# Reshaping a minibinder against a Utp12 domain

A histidine lay among the nonpolar side chains of this largely helical site, touched by both the first helix and the tail of the starting 72-residue minibinder. The target was a small-subunit processome Utp12 domain-containing protein from Strongyloidea, possibly a single domain of it. All structures and effects on binding described here were computed, not measured.

Target sequence: MASLRLNDTKLIQQTMESTELNQVALVVQALPINYAEKLLKWMADGQVVANSPHVHFYMIWLRHILNVHGMRLKGRTDVAILTGIQQIVAHHTQLISKLADQNKFALRYILAARKQKANRNVESMEC

Starting binder: SNNNPDDLFDSIMEQLDKFQRDMDELAELLKPNVGDLDDSELRELYEEAYEIVMDRLGTKPPSPRRKKKSKQ

A model of the two together, with the target as the first chain:
Amino acid sequence: MASLRLNDTKLIQQTMESTELNQVALVVQALPINYAEKLLKWMADGQVVANSPHVHFYMIWLRHILNVHGMRLKGRTDVAILTGIQQIVAHHTQLISKLADQNKFALRYILAARKQKANRNVESMEC
Amino acid sequence: SNNNPDDLFDSIMEQLDKFQRDMDELAELLKPNVGDLDDSELRELYEEAYEIVMDRLGTKPPSPRRKKKSKQ
């Protein structure tokens, strides 16, 4: 029973890899609840999601899974699985907020410098 | 650890919404504007920061690396 999860992991990854961001909602709506539950458990148990550089992609999937199937999943899914999901989501939300703050500062500096150069209308004869 | 499922669900959904908003803000701020940047040093800094953040955003799905993306 536990040793048959290799095929499920591959199928999960193939499904996600073949889905563009604007199609995730539609794919999740078409998923059977069994499959949505497997995806949720895989995300909670999978060190792939916790440490993946594809964090946003997985967060989009998780949000749609919970939006479409959450009512049935929360009554069916072990509290430990939901706690694991919550910890993963909270961790990555904090990381993204930090990145957003750092990049807002850098971009504001670049845009301010560009605005000053545009205001001077610097025309260079050199191409 | 003893949170009830309704509170956990609400917390997850609130944080996912915040995650999406922060990602949307980053994507808007980090759109490539290379054509509008004149200064080569500022452009290089912006491009480097953009690449780092877009990699960290993880918007692209995982893909097999065996795909040869050569131009011929």
């Amino acid at each position: 029973m536990a040793s048959l999860r290799l095929n499920d992991t591959k199928l999960i990854q193939q499904t996600m890899e073949s889905t563009e961001l604007n199609q995730v909602a539609l794919v999740v709506q078409a998923l059977p609840i069994n499959y949505a539950e497997k995806l949720l458990k895989w995300m909670a148990d999978g060190q792939v999601v916790a440490n993946s550089p594809h964090v946003h992609f997985y967060m989009i999937w998780l949000r749609h899974i919970l939006n479409v199937h959450g009512m049935r999943l929360k009554g069916r899914t072990d509290v430990a699985i939901l706690t694991g999901i919550q910890q993963i989501v909270a961790h990555h939300t904090q990381l993204i907020s930090k990145l957003a703050d750092q990049n807002k500062f850098a971009l504001r500096y670049i845009l301010a410098a560009r605005k000053q150069k545009a205001n001077r209308n610097v025309e260079s004869m050199e191409c | 650890s003893n949170n009830n499922p309704d509170d956990l669900f609400d917390s997850i959904m609130e944080q996912l919404d915040k995650f999406q908003r922060d990602m949307d803000e980053l994507a808007e701020l980090l759109k490539p504007n290379v054509g509008d940047l004149d200064d080569s040093e500022l452009r290089e800094l912006y491009e480097e920061a953009y690449e780092i953040v877009m990699d960290r955003l993880g918007t692209k799905p995982p893909s097999p690396r065996r795909k040869k993306k050569s131009k011929q």

Each round changed the parent, meaning the best binder up to that point.

## 1. F19L

Phe19, on the binder's first helix, nestled among the target's Val55, His56, Met59, His92, Thr93 and Ile96. Next to the parent, the F19L variant was predicted to bind worse, and it was dropped. It could not be placed reliably on the target. Leucine is also nonpolar, but probably filled this broad pocket less well than a ring.

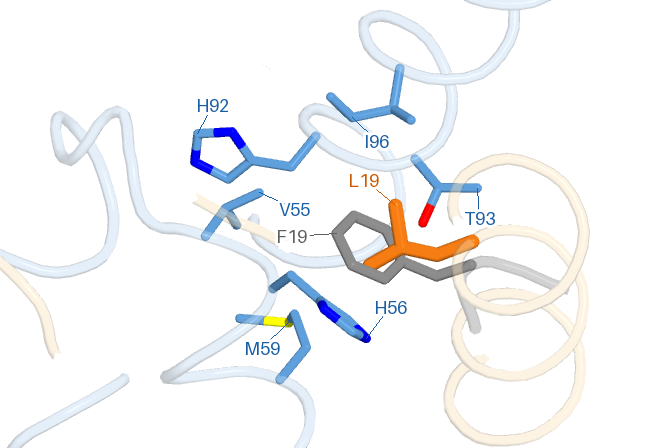
F19L, with the old side chain in gray, the new one in orange, and target residues including His56, Met59 and Ile96 in blue. These views use one predicted model apiece and draw its polar contacts as dashes; the discussion ignores those that don't recur across predictions.

## 2. Q15N/Y50M/K67I

Gln15 in the binder's first helix hydrogen-bonded with the target's Ala90 and Thr93, while Tyr50 in the second helix and Lys67 in the tail had no lasting contacts. Together, the changes strengthened predicted binding and gave a new parent.

In a shifted pose, Asn15 lay against target Val89 and Ala90 and kept the backbone bond to Thr93. Met50 reached target Leu95, Ile67 stayed free, and binder Glu25 lost its salt bridge to Lys104. The new packing may have helped, but no single change could be credited.

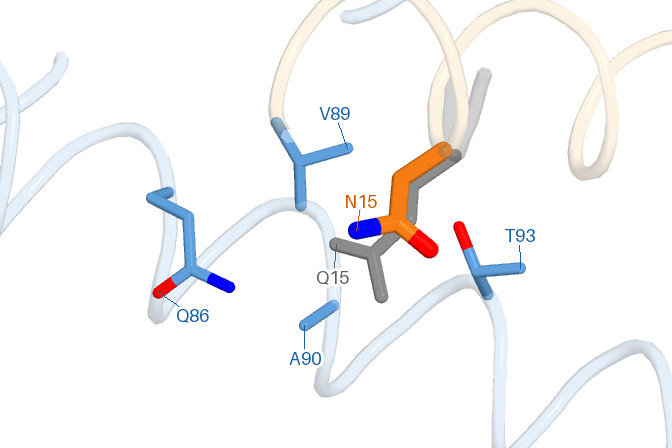
Q15N beside target Gln86, Val89, Ala90 and Thr93.

## 3. A49I

Ala49, in the binder's second helix, rested on target Ile110. A49I favored binding in the model and was carried forward. Ile49 itself only grazed target Ile96, but the binder moved, bringing its Asp22 and Leu26 onto target Ala100. The bulkier side chain may have acted by reseating the helices.

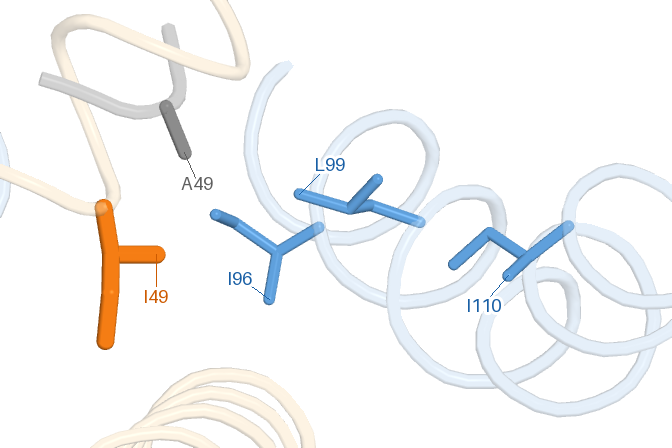
A49I with target Ile96, Leu99 and Ile110.

## 4. Q20E

Gln20, in the binder's first helix, had only marginal contact with target Ile60. Q20E was computed to be strongly unfavorable for binding and was discarded. Glu20 hydrogen-bonded to target His56, but the pose moved and binder Asp39 and Leu42 left target Leu21. The new bond probably could not repay the lost packing and the cost of partly burying a charge.

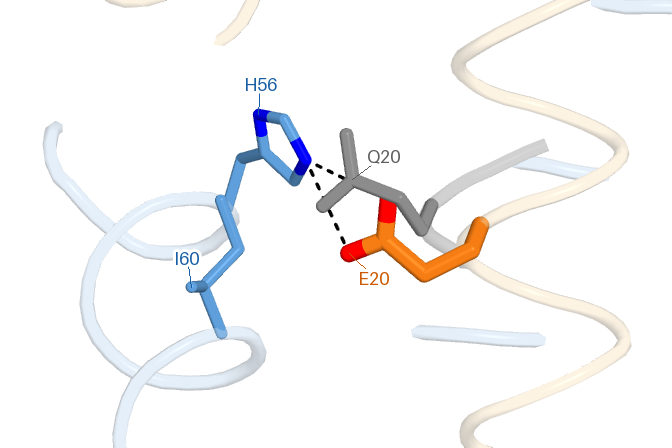
Q20E near target His56 and Ile60.

## 5. L16M/M50E/R66L

In the binder's first helix, Leu16 sat among target Met59, Leu62, Arg63 and Val89. Binder Met50 touched target Pro53, Val55 and Ile96, and Arg66 was free in the tail. The variant was predicted to bind about as well as the parent, which was retained.

Met16 kept the same neighbors, Glu50 hydrogen-bonded to the target backbone at Val55 and His56, and Leu66 found no partner. Backbone amides can satisfy a carboxylate, which may explain why this charge was tolerated.

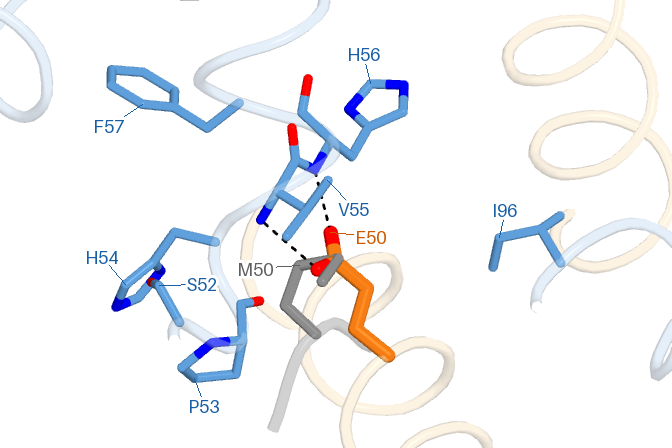
M50E alongside target Ser52 through Phe57, and Ile96.

## 6. E51Q

Glu51, in the binder's second helix, brushed target Pro53. E51Q left predicted binding essentially as it was and was not kept. Gln51 made the same glancing contact, suggesting that the charge mattered little in this pose.

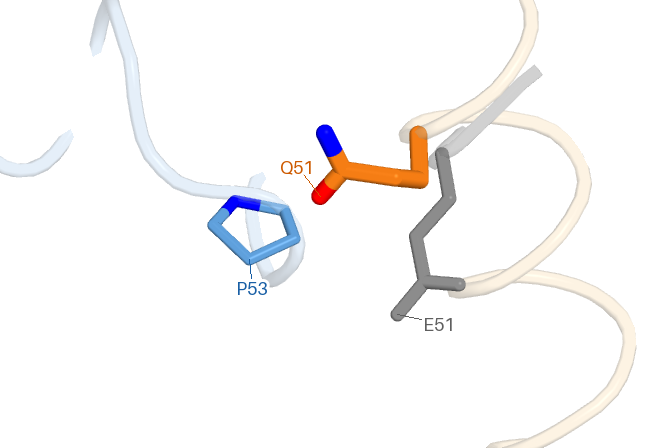
E51Q next to target Pro53.

## 7. Y46R

Tyr46, in the binder's second helix, leaned on target His56. Y46R heavily disfavored modelled binding and was rejected. The binder shifted, leaving Arg46 just within reach of target Leu107 and parting binder Leu26 from target Leu99. A flexible cation was probably a poor substitute for a ring against the histidine.

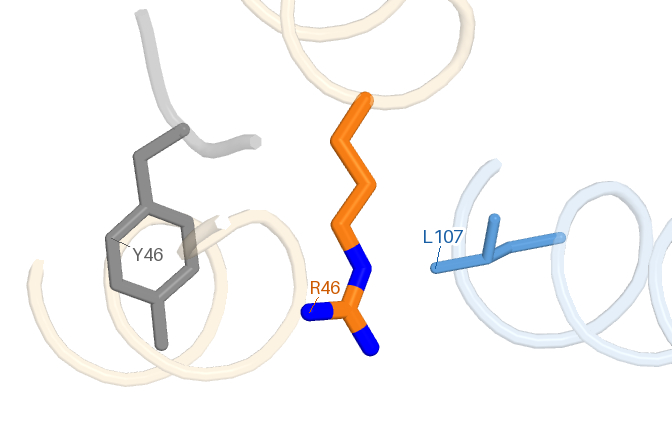
Y46R near target Leu107, with the old binder overlaid on the new pose.

## 8. K18R

Lys18, in the binder's first helix, lay against target Thr93. K18R was neutral for predicted binding, so lysine stayed. Arg18 held the same contact, as might be expected of another long, positive side chain.

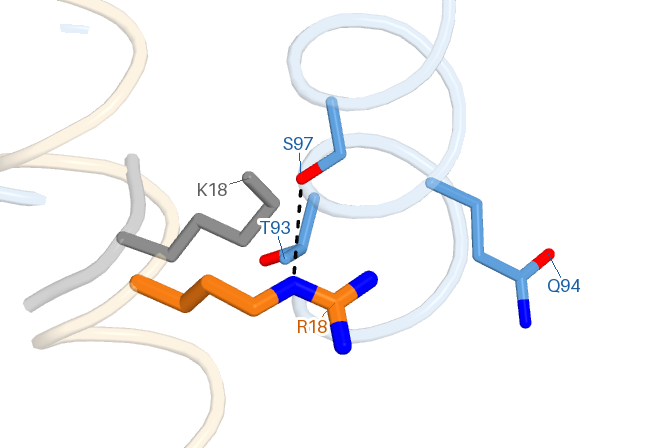
K18R with target Thr93, Gln94 and Ser97.

## 9. I12H

Ile12, in the binder's first helix, fitted against target Leu66, Ile85 and Gln86. Compared with the parent, the I12H variant was predicted to bind far worse and was set aside. No dependable pose emerged. A flat, polar imidazole likely suited this mostly aliphatic patch poorly.

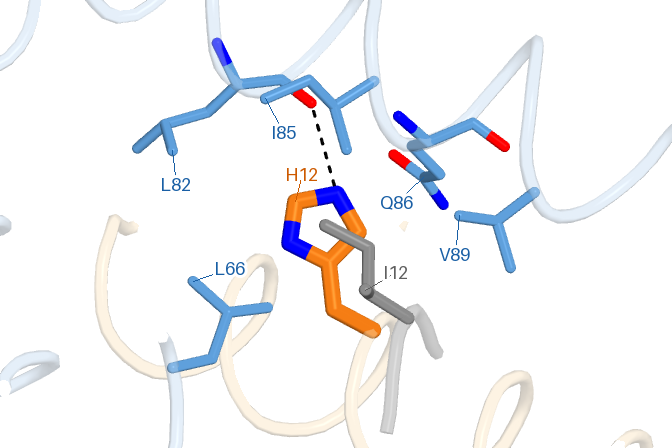
I12H among target Leu66, Leu82, Ile85, Gln86 and Val89.

## 10. P61H

Pro61, in the binder's tail, skimmed target His91. P61H made no appreciable difference to computed binding, and the parent stood. His61 had no persistent partner, so this position apparently contributed little.

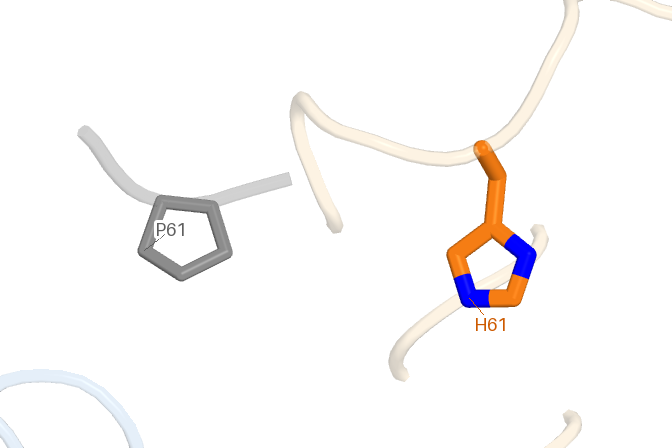
P61H, with the old binder overlaid on the new pose and no target residue near enough to draw.

## 11. I67M

Ile67, present in the binder's tail since round 2, had no stable contact with the target. I67M had a neutral influence on predicted binding and was not adopted. Met67 was equally unengaged, which probably explained the indifference.

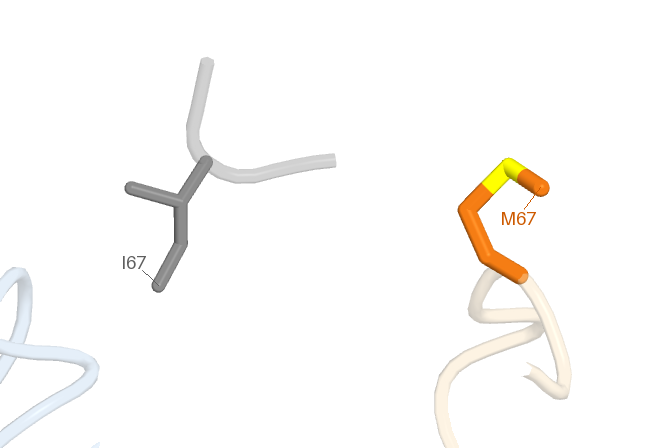
I67M, with the old binder superposed on the new pose and no target residue within drawing range.

## 12. L26R

Leu26, in the binder's first helix, covered target Leu99 and Ala100. L26R was highly unfavorable for modelled binding and was dropped. The variant had no trustworthy pose to inspect. Arginine would plausibly have put a charge on a nonpolar patch, close to the target's already positive Lys104.

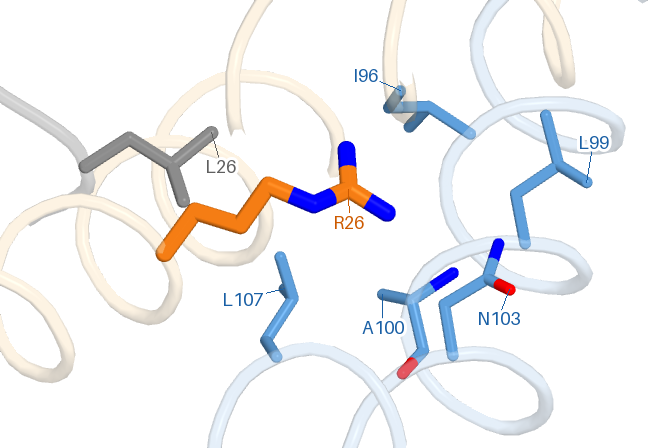
L26R facing target Ile96, Leu99, Ala100, Asn103 and Leu107.

## 13. F19Y

Binder Phe19 occupied the pocket formed by target His56, Met59, His92, Thr93 and Ile96. The F19Y variant was predicted to bind about as well as the parent, and phenylalanine was kept. Tyr19 preserved those contacts and added a hydrogen bond to His56 without a net benefit. Taken with F19L, this suggested that the aromatic ring was what mattered.

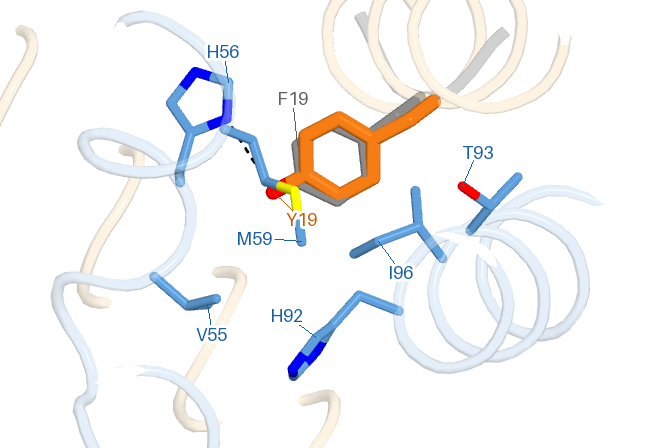
F19Y amid target Val55, His56, Met59, His92, Thr93 and Ile96.

## 14. L26I/R43H/E51M

Binder Leu26 rested on target Leu99 and Ala100. From the second helix, Arg43 touched target Phe57 and bonded to the backbone of Glu17, while Glu51 grazed target Pro53. The combination left expected binding about level and was not carried forward.

Ile26 kept leucine's partners and added target Leu107, His43 retained only Phe57, and Met51 settled on Pro53. Gains and losses may have cancelled, though position 26 appeared to accept another aliphatic residue.

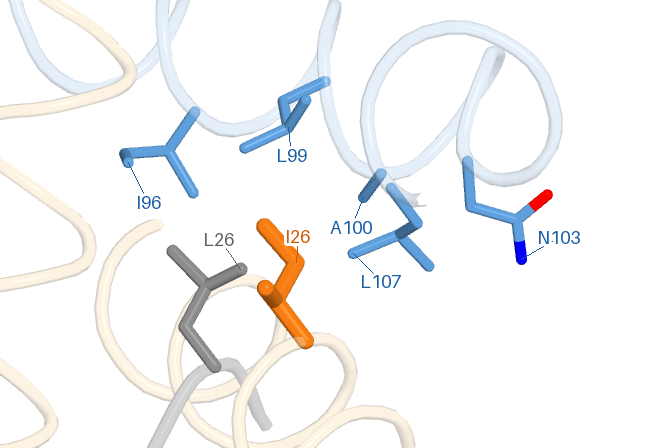
L26I facing target Ile96, Leu99, Ala100, Asn103 and Leu107.

## 15. F9N/Y46H/R66W

Phe9, early in the binder's first helix, spanned target Leu66, Gly70 and Lys74. Binder Tyr46 touched target His56, and the tail's Arg66 had no regular partner. These changes disfavored predicted binding and were rejected.

Asn9 reached only Lys74, whereas His46 stayed on His56 and Trp66 remained unattached. Losing the ring over the space left by Gly70 was the likeliest cause, although F9N was never tested alone.

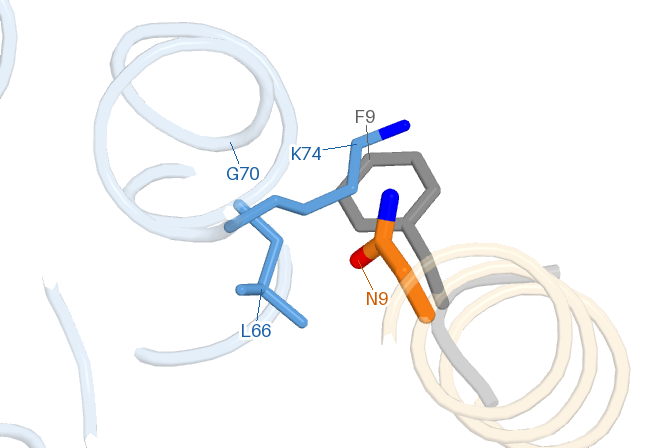
F9N opposite target Leu66, Gly70 and Lys74.

## 16. V53G

Val53, in the binder's second helix, pressed against target Leu95, Ile96 and Leu99. V53G was favorable for computed binding, and the variant became the parent.

Gly53 scarcely reached Leu95 and Leu99. Elsewhere, the backbone of binder Leu29 gained a hydrogen bond to target Arg108, while binder Asp22 lost one to Ser97. These contacts did not clearly explain the gain, especially as glycine usually destabilizes helices. Removing bulk may have let neighboring parts settle.

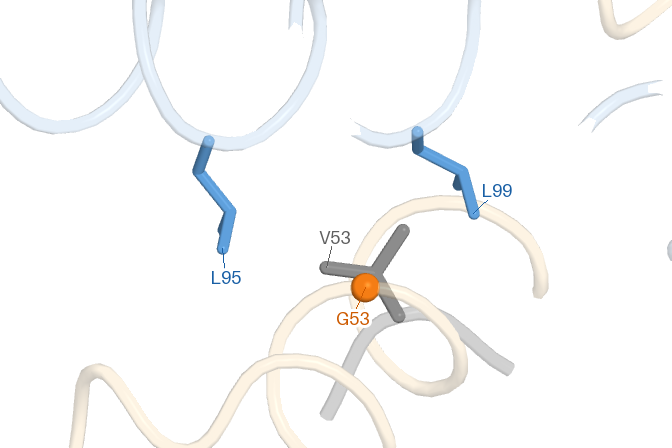
V53G by target Leu95 and Leu99, with the old binder overlaid on the new pose.

## 17. E47D

Glu47, in the binder's second helix, hydrogen-bonded to target His54. Beside the parent, the E47D variant was predicted to bind about equally well, and it was not kept. Asp47 bonded to both His54 and His56 of the target, suggesting that either acid could serve here.

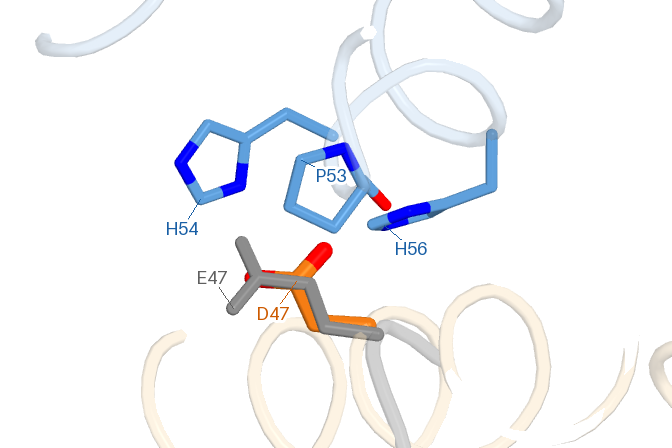
E47D with target Pro53, His54 and His56.

## The best design

The overall best came from round 16 and carried Q15N/A49I/Y50M/V53G/K67I. It was predicted to bind far better than the starting design, with moderate confidence in the modelled interface.

Final binder: SNNNPDDLFDSIMENLDKFQRDMDELAELLKPNVGDLDDSELRELYEEIMEIGMDRLGTKPPSPRRIKKSKQ

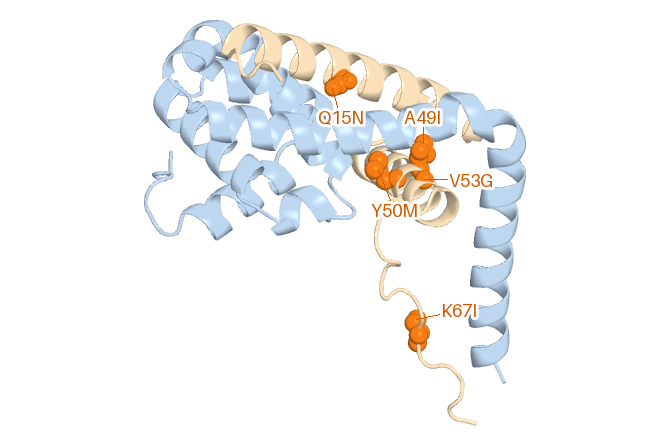
The whole final complex, with the target in pale blue, the binder in pale orange, and side chains that differ from the start as orange spheres.

## What this target wants

The predictions favored a nonpolar stripe along the binder's first helix. It comprised an aromatic ring at 19 between target His56, Met59 and Ile96, isoleucine at 12 against target Leu66 and Ile85, leucine or methionine at 16, and leucine or isoleucine at 26 over target Leu99 and Ala100. Phe9 probably belonged to it too. Binder Asp6, Asp17 and Glu25 flanked the stripe with salt bridges to target Lys74, Arg63 and Lys104, respectively, although none was tested.

On the second helix, the predictions favored keeping Tyr46 against target His56 and accepted either acid at 47. Isoleucine at 49 and glycine at 53 each improved modelled binding with little direct contact, perhaps by adjusting how the helices sat. Single changes in the tail made little difference.

The changes to avoid, by these predictions, were a polar or charged group at binder positions 12 and 26, an acid at 20, arginine at 46, and loss of the ring at 19. An added hydrogen bond to target His56 was never enough to improve computed binding.